# Reading a Nanobody Interface, One Mutation at a Time

The target was a YCII-related domain-containing protein from Tremellomycetes, and the binder was a nanobody of 113 residues. Both chains are numbered sequentially along the sequences shown, so the nanobody numbers do not follow an antibody scheme.

Target: MPRFMVYAPDYPNVLEARMKVRPRHVERAKPDLAGGVNVYGGAFLPKAGSKAREAKLPEGAVNYAGSFMVYIFPTVDDVWARLKSDVFWTEGIWDKERVIVEELID

Starting design: DVQLVESGGGLVQPGGSLRLSCAASESISDIDIFAWYRQGPGEQRELVAVIGSEGSTAYADSVKGRFTISRDNAKNMVYLLMSNLRPEDTAVYYCNRIGDSPWGQGTQVTVSS

Modelled complex:
């Protein structure tokens, strides 16, 4: 089956907004993970040594820089439809101009 | 809640064919993505076939060329046509809409020697 990697970096300065909508994002991802069409999903850190990585955050905050996923869908258009329906897309968390989707080799 | 009910399983000889059906409790649309899964004895549930928007399909390597997923939106049905069945295809088969959480009871397919 076709597998697709998704690199979805966040806009700058969206951490508060991301944390606000994250519960809806996680609930939407659960059935995809359980059904196996979302093979992997997680957040990634700012680059090591960057100002963003070393920034002091409020207690309990996590310094997200974006999301990475691996999906199984028949086509790349199915992947884009899934991404554009996510609250991280619709609420302006993922940088729409920097999202990358690539098909993985078997 | 969309409820999906699998049917059409049974006992079949190697080389035989079966058509599985998946009946949806609500109207289905072209943007819905459906998949068939199977779980053999002592195995994890595995993804077998996916039908995407506009009817694009994808299959696990183990069934490619033998199984065909299809849909009839007017009848609220998704199908899995299984041909040239082998003993290793013996499993409980499940359908689900991508994004939905609940699993149905499944339908048993047994390919006897």
């Amino acid at each position: 089956m076709p597998r697709f990697m998704v690199y979805a970096p966040d806009y700058p300065n969206v951490l508060e907004a991301r944390m606000k909508v994250r519960p809806r994002h996680v609930e939407r991802a659960k059935p995809d993970l359980a059904g196996g069409v979302n093979v992997y999903g997680g957040a990634f850190l700012p680059k090591a040594g960057s100002k963003a990585r070393e920034a002091k955050l409020p207690e309990g905050a996590v310094n997200y820089a974006g999301s990475f996923m691996v999906y199984i869908f028949p086509t790349v258009d199915d992947v884009w439809a899934r991404l554009k329906s996510d609250v991280f897309w619709t609420e302006g968390i993922w940088d729409k101009e920097r999202v990358i989707v690539e098909e993985l080799i078997d | 809640d969309v409820q999906l009910v699998e049917s059409g399983g049974g006992l079949v000889q190697p080389g035989g064919s079966l058509r599985l059906s998946c009946a949806a409790s609500e109207s289905i649309s072209d943007i819905d993505i459906f998949a068939w899964y199977r779980q053999g004895p002592g195995e994890q549930r595995e993804l077998v076939a996916v039908i995407g928007s506009e009817g694009s399909t994808a299959y696990a390597d183990s069934v490619k060329g033998r199984f065909t997923i299809s849909r009839d939106n007017a009848k609220n049905m998704v199908y899995l046509l299984m041909s040239n069945l082998r003993p290793e295809d013996t499993a409980v088969y499940y359908c689900n809409r991508i994004g939905d959480s609940p699993w149905g009871q499944g339908t048993q397919v047994t390919v006897s020697s």

Every structure here was computed, and each design was judged from its modelled complex rather than from a measurement.

## The chemical problem

The site on the target mixed two kinds of surface. One was greasy, built from Met1, Val37, Ile72, Phe73 and Pro74. The other was charged, with the acids Glu27, Asp32, Asp77 and Asp78 lying near the bases Arg28 and Arg82. A binder had to bury hydrophobic side chains against the first while placing polar groups and charges sensibly around the second.

In the starting model, the binder's Ile33 (CDR1) and Ile98 (CDR3) both lay against target Phe73. Val50 and Ala58 (CDR2) covered Met1 and Pro74, and Ser53 (CDR2) hydrogen-bonded to Asp78. Each design below altered the running best, which at first was the starting design.

## V50T, G52T and G99R

The first design combined V50T and G52T in CDR2 with G99R in CDR3. It scored far below the running best, which stayed as it was. Val50 had packed on target Met1 and Pro74, while Gly52 and Gly99 had made only light contacts, Gly99 near Arg28, Pro31 and Asp32. The new model gave no trustworthy placement for any of the three. One plausible cause is that threonine offered Met1 and Pro74 a more polar partner than valine, but the mutations were not separated.

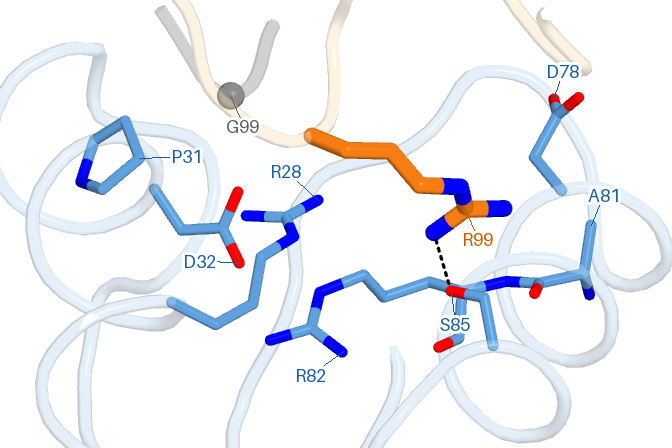
Close-up of G99R with target residues Arg28, Pro31, Asp32, Asp78, Ala81, Arg82 and Ser85; the old side chain is gray, the new one orange and the target blue. Each close-up shows one of several predicted models, with close polar atoms joined by dashes; the text follows the consensus of the predictions, so the two can differ.

## E54G and D100S

This design paired E54G in CDR2 with D100S in CDR3. Its score rose far above the running best, and it was carried forward. Glu54 had no steady contact before or after. Asp100 had grazed target Pro31, and Ser100 grazed Arg28 instead. Elsewhere, the binder's Leu47 gained a backbone hydrogen bond with Gly35, and both Leu47 and Tyr37 now packed on Val37, though Val50 lost Met1. Removing two negative charges may have eased repulsion from this acid-rich site; the share of each mutation is unknown.

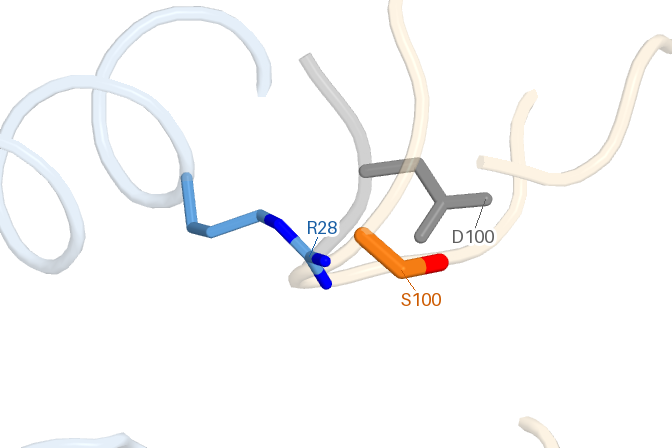
Close-up of D100S with target residue Arg28, the old binder laid onto the new pose.

## I33L and I98L

Here two isoleucines became leucines, I33L in CDR1 and I98L in CDR3. Predicted binding was greatly reduced, and the running best was kept. Ile33 had packed on target Phe73 and Asp78, and Ile98 on Val37 and Phe73; neither leucine could be placed reliably. Leucine is as greasy as isoleucine but branches differently, so side-chain shape may have mattered here.

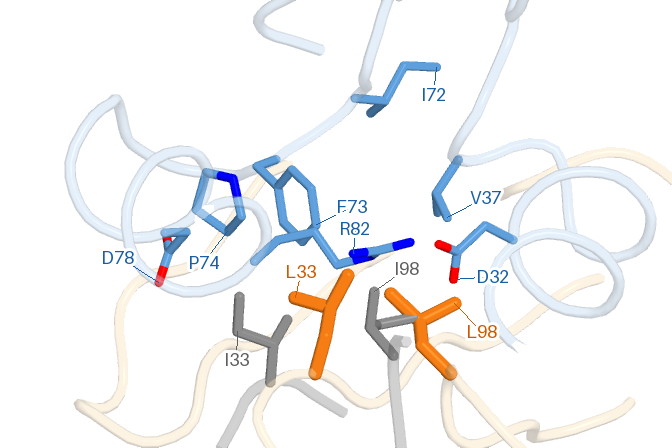
Close-up of I33L and I98L with target residues Asp32, Val37, Ile72, Phe73, Pro74, Asp78 and Arg82.

## T57H

T57H, a single mutation in CDR2, scored far below the running best and was dropped. Thr57 had touched target Pro74 only lightly, and the model with His57 was not dependable enough to show a replacement contact. Histidine is considerably larger than threonine, so crowding beside Pro74 is a reasonable suspicion.

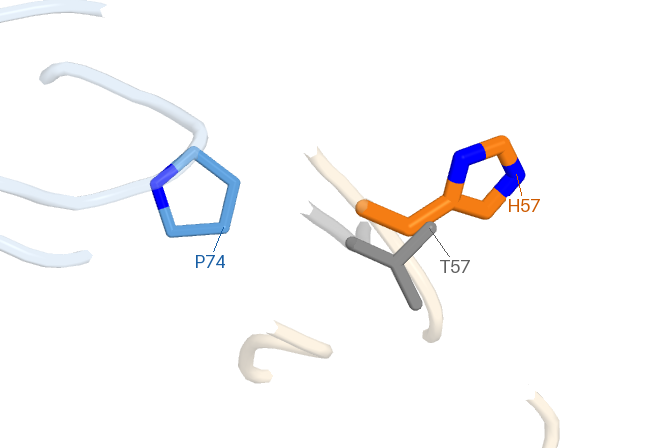
Close-up of T57H with target residue Pro74.

## S53F

S53F, also in CDR2, greatly reduced predicted binding, and the running best stood. Ser53 had hydrogen-bonded to target Asp78 through both its backbone and its side chain. No reliable pose emerged for Phe53. Phenylalanine is bulky and its side chain cannot form a conventional hydrogen bond, which probably made it a poor neighbor for an acid.

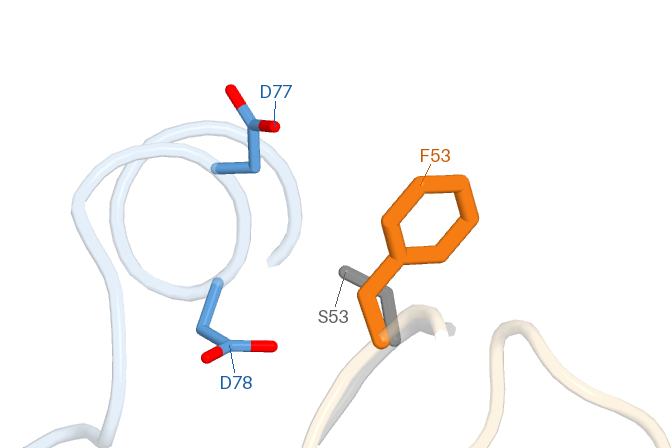
Close-up of S53F with target residues Asp77 and Asp78.

## I98Y and P102W

Two CDR3 positions changed together, I98Y and P102W. Predicted binding was essentially unchanged, and the running best was retained. Tyr98 still packed on target Val37 and Phe73, and its side chain added a hydrogen bond to the backbone of Ile72. Trp102 lost the slight contact that Pro102 had made with Pro31. Farther away, Val50 regained Met1, but Leu47 lost both its backbone hydrogen bond with Gly35 and its packing on Val37. These gains and losses may have roughly cancelled.

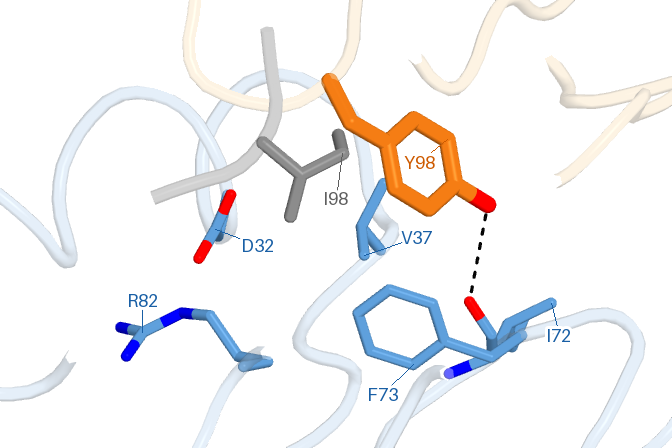
Close-up of I98Y with target residues Asp32, Val37, Ile72, Phe73 and Arg82.

## I33E, G52L and G99A

This design joined I33E in CDR1, G52L in CDR2 and G99A in CDR3. It scored far below the running best and went no further. Ile33 had packed on target Phe73 and Asp78, Gly52 had skimmed Pro74 and Asp78, and the backbone of Gly99 had hydrogen-bonded to Asp32. None of the replacements had a dependable position. Glu33 would have put a negative charge near Asp78, a likely penalty, although the other two mutations may have contributed.

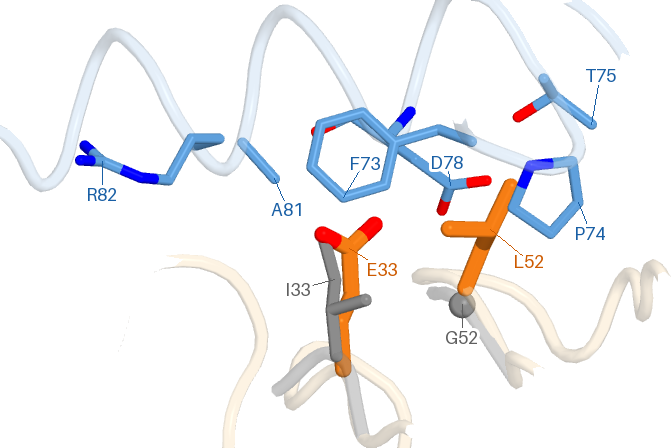
Close-up of I33E and G52L with target residues Phe73, Pro74, Thr75, Asp78, Ala81 and Arg82, the variant laid onto the earlier design's pose.

## S53D

S53D returned to the CDR2 position facing Asp78. Predicted binding was greatly reduced, and the running best was unaltered. The serine's backbone and side-chain hydrogen bonds to target Asp78 had no trustworthy counterpart in the new model. Aspartate is close to serine in size but normally carries a negative charge, so repulsion from Asp78 is the simplest inference.

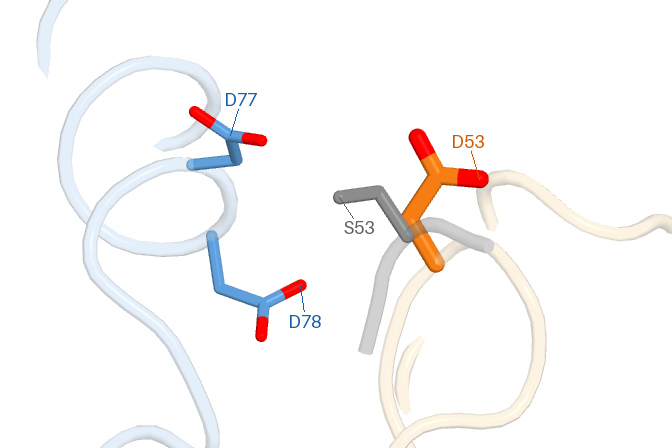
Close-up of S53D with target residues Asp77 and Asp78.

## I98V

I98V trimmed one carbon from the CDR3 side chain. The design scored above the running best by a clear margin and replaced it. Val98 kept the packing on target Val37 and Phe73 and also packed on Arg82, while the binder's Tyr37 lost its contact with Val37. The smaller side chain may have settled more easily among these neighbors.

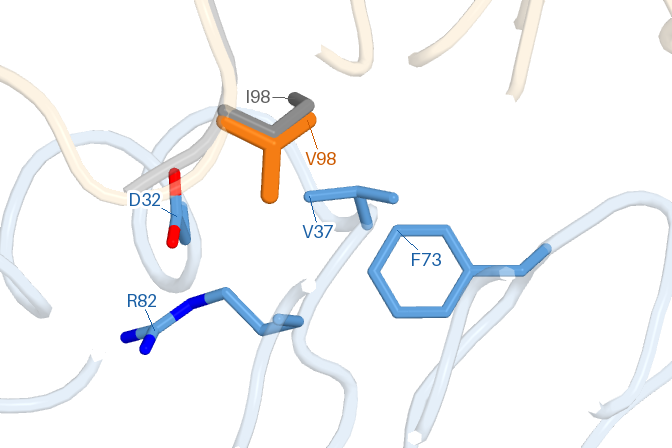
Close-up of I98V with target residues Asp32, Val37, Phe73 and Arg82.

## S53T, S100N and S101G

S53T in CDR2 was combined with S100N and S101G in CDR3. Predicted binding was clearly improved, and this design became the running best. Thr53 preserved both hydrogen bonds to target Asp78. Asn100 still brushed Arg28 and Pro31, and Gly101 still brushed Glu27, Arg28 and Pro31. The contacts therefore do not explain the gain, nor can it be assigned to one mutation. They do show that threonine could do the serine's job at position 53.

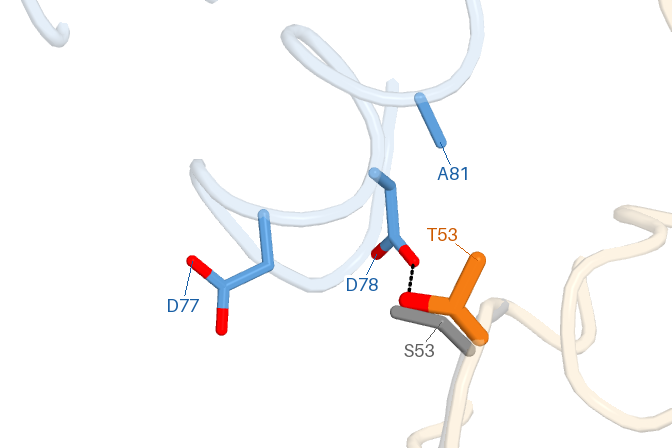
Close-up of S53T with target residues Asp77, Asp78 and Ala81.

## G52L and S56G

Two CDR2 mutations, G52L and S56G, were tried together. The score dropped far below the running best, which was kept. Gly52 had lightly touched target Pro74 and Asp78, and Ser56 had lightly touched Pro74 and Thr75; afterward neither could be placed with confidence. Leucine is much larger than glycine, so Leu52 may have crowded the surface, but the part played by S56G is unresolved.

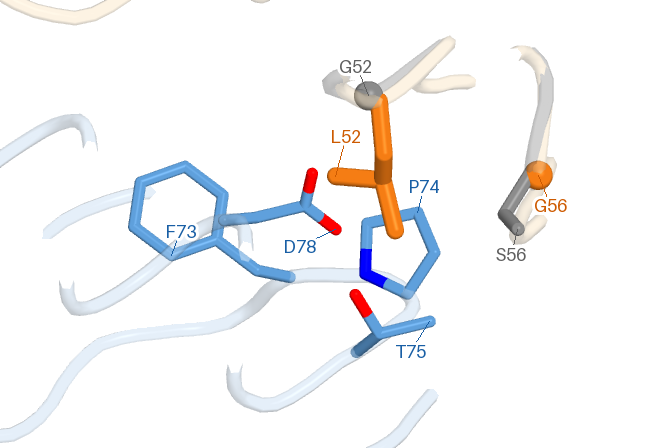
Close-up of G52L and S56G with target residues Phe73, Pro74, Thr75 and Asp78, the variant laid onto the earlier design's pose.

## T57V

T57V changed the CDR2 residue beside Pro74. Predicted binding was unchanged, so the running best was not replaced. Val57 touched target Pro74 as lightly as Thr57 had. Valine and threonine are nearly the same size, which fits the result and suggests that the threonine's hydroxyl contributed little here.

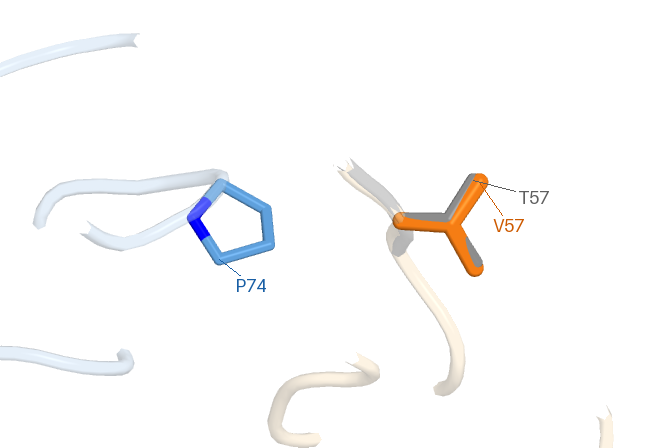
Close-up of T57V with target residue Pro74.

## G101E

G101E placed an acid in CDR3. The design scored below the running best, plainly though not drastically, and was set aside. Gly101 had brushed target Glu27, Arg28 and Pro31, whereas Glu101 touched only Pro31. Asn100 gained a hydrogen bond to Arg28 and the binder's Trp103 packed on Ala34, yet these additions did not rescue the score. Negative charge near Glu27 may have been part of the cost.

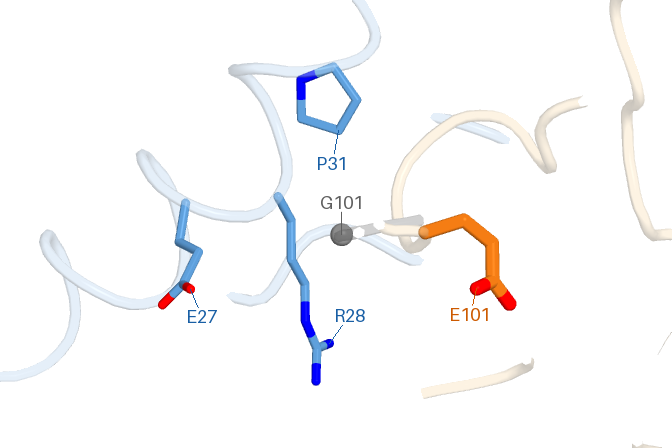
Close-up of G101E with target residues Glu27, Arg28 and Pro31.

## S56F, A58F and Y59W

This design enlarged three CDR2 side chains through S56F, A58F and Y59W. Predicted binding was greatly reduced, and the running best remained. Ala58 had packed on target Met1 and Pro74, Ser56 had lightly touched Pro74 and Thr75, and Tyr59 had skimmed Met1. No replacement had a credible pose. So much added bulk may not have fitted, but the design cannot say which residue was at fault.

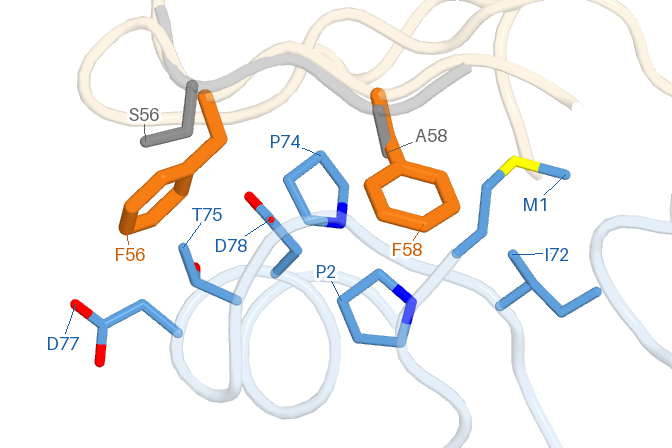
Close-up of A58F and S56F with target residues Met1, Pro2, Ile72, Pro74, Thr75, Asp77 and Asp78, the variant laid onto the earlier design's pose.

## T57E, V98L and N100S

T57E in CDR2 was joined by V98L and N100S in CDR3. The design scored far below the running best and was not adopted. Leu98 still packed on target Val37 and Phe73 but exchanged Arg82 for Asp32. Glu57 kept the light touch on Pro74, and Ser100 kept only Pro31. The larger losses lay elsewhere: the backbone hydrogen bonds from Leu47 to Gly35 and from Gly99 to Asp32 disappeared, as did Trp103's packing on Pro31. Those losses fit the lower score, but not which mutation caused them.

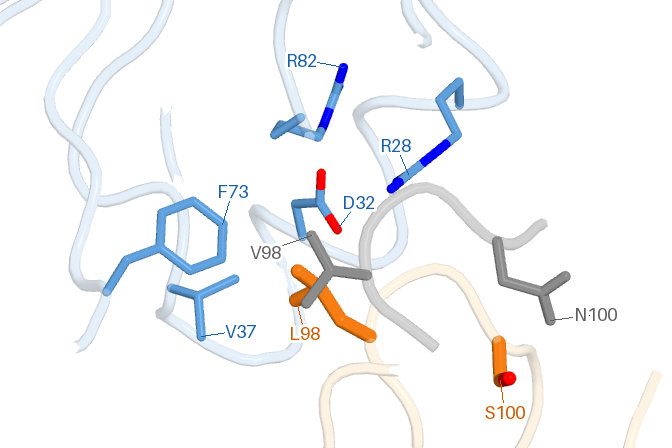
Close-up of V98L and N100S with target residues Arg28, Asp32, Val37, Phe73 and Arg82.

## G99R and G101S

The last design changed two CDR3 glycines, G99R and G101S. Predicted binding was greatly reduced, leaving the running best in place. The backbone of Gly99 had hydrogen-bonded to target Asp32, and Gly101 had brushed Glu27, Arg28 and Pro31; neither new residue was placed reliably. Arginine might seem suited to Asp32, but its bulk and the nearby Arg28 could have worked against it. Serine had occupied position 101 in earlier running bests, which casts more suspicion on G99R without proving it.

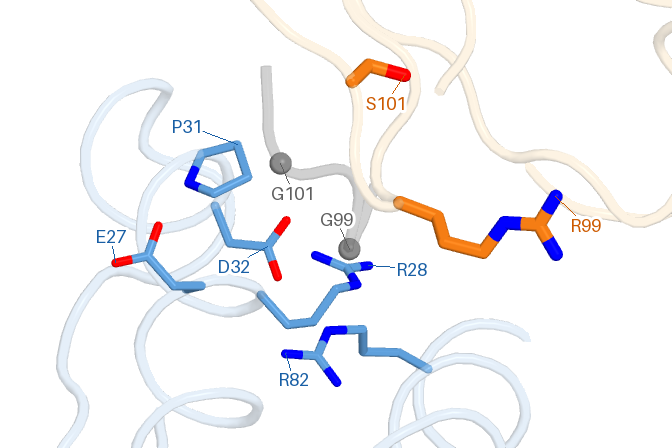
Close-up of G99R and G101S with target residues Glu27, Arg28, Pro31, Asp32 and Arg82.

## The best design

The overall best was the design that introduced S53T, S100N and S101G, building on E54G, D100S and I98V. It scored far above the starting design, with a confidently modelled interface.

Final design: DVQLVESGGGLVQPGGSLRLSCAASESISDIDIFAWYRQGPGEQRELVAVIGTGGSTAYADSVKGRFTISRDNAKNMVYLLMSNLRPEDTAVYYCNRVGNGPWGQGTQVTVSS

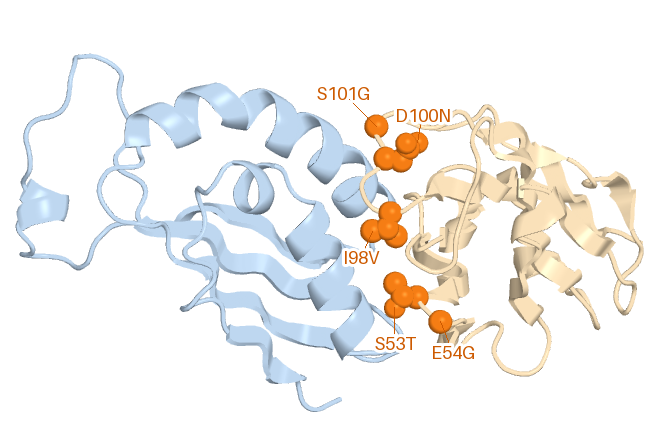
The whole final complex, with the target pale blue, the binder pale orange and the side chains that differ from the start shown as orange spheres.

## What this target wants from a binder

The predictions favor a compact greasy core. At position 98, valine against Val37, Phe73 and Arg82 did best; tyrosine was tolerated alongside P102W, while leucine appeared only in combinations that failed to improve the score. Isoleucine at 33 faces Phe73 and Asp78, and both designs that replaced it scored far lower, always with other mutations present. Val50 and Ala58 cover Pro74, and keeping them modest in size and nonpolar is the cautious choice.

Position 53 calls for a small side chain with a hydroxyl, serine or threonine, to meet Asp78; phenylalanine and aspartate were both poor there. Position 57 accepts threonine or valine, and histidine is best avoided. Glycine is the safer choice at 52 and 99, since every design that replaced either scored far lower, though never through that mutation alone. At 101, glycine is favored over glutamate.

Framework residues matter as well. In the final model, Asp1 forms a salt bridge with Arg28 despite lying near Glu27, Tyr37 and Leu47 cover Val37 and Gly35, and Trp103 packs on Pro31 and Gly35. None of these four was mutated, so their importance is inferred from contacts alone. Above all, the predictions favor caution with extra negative charge near Glu27 and Asp78, and with added bulk in CDR2.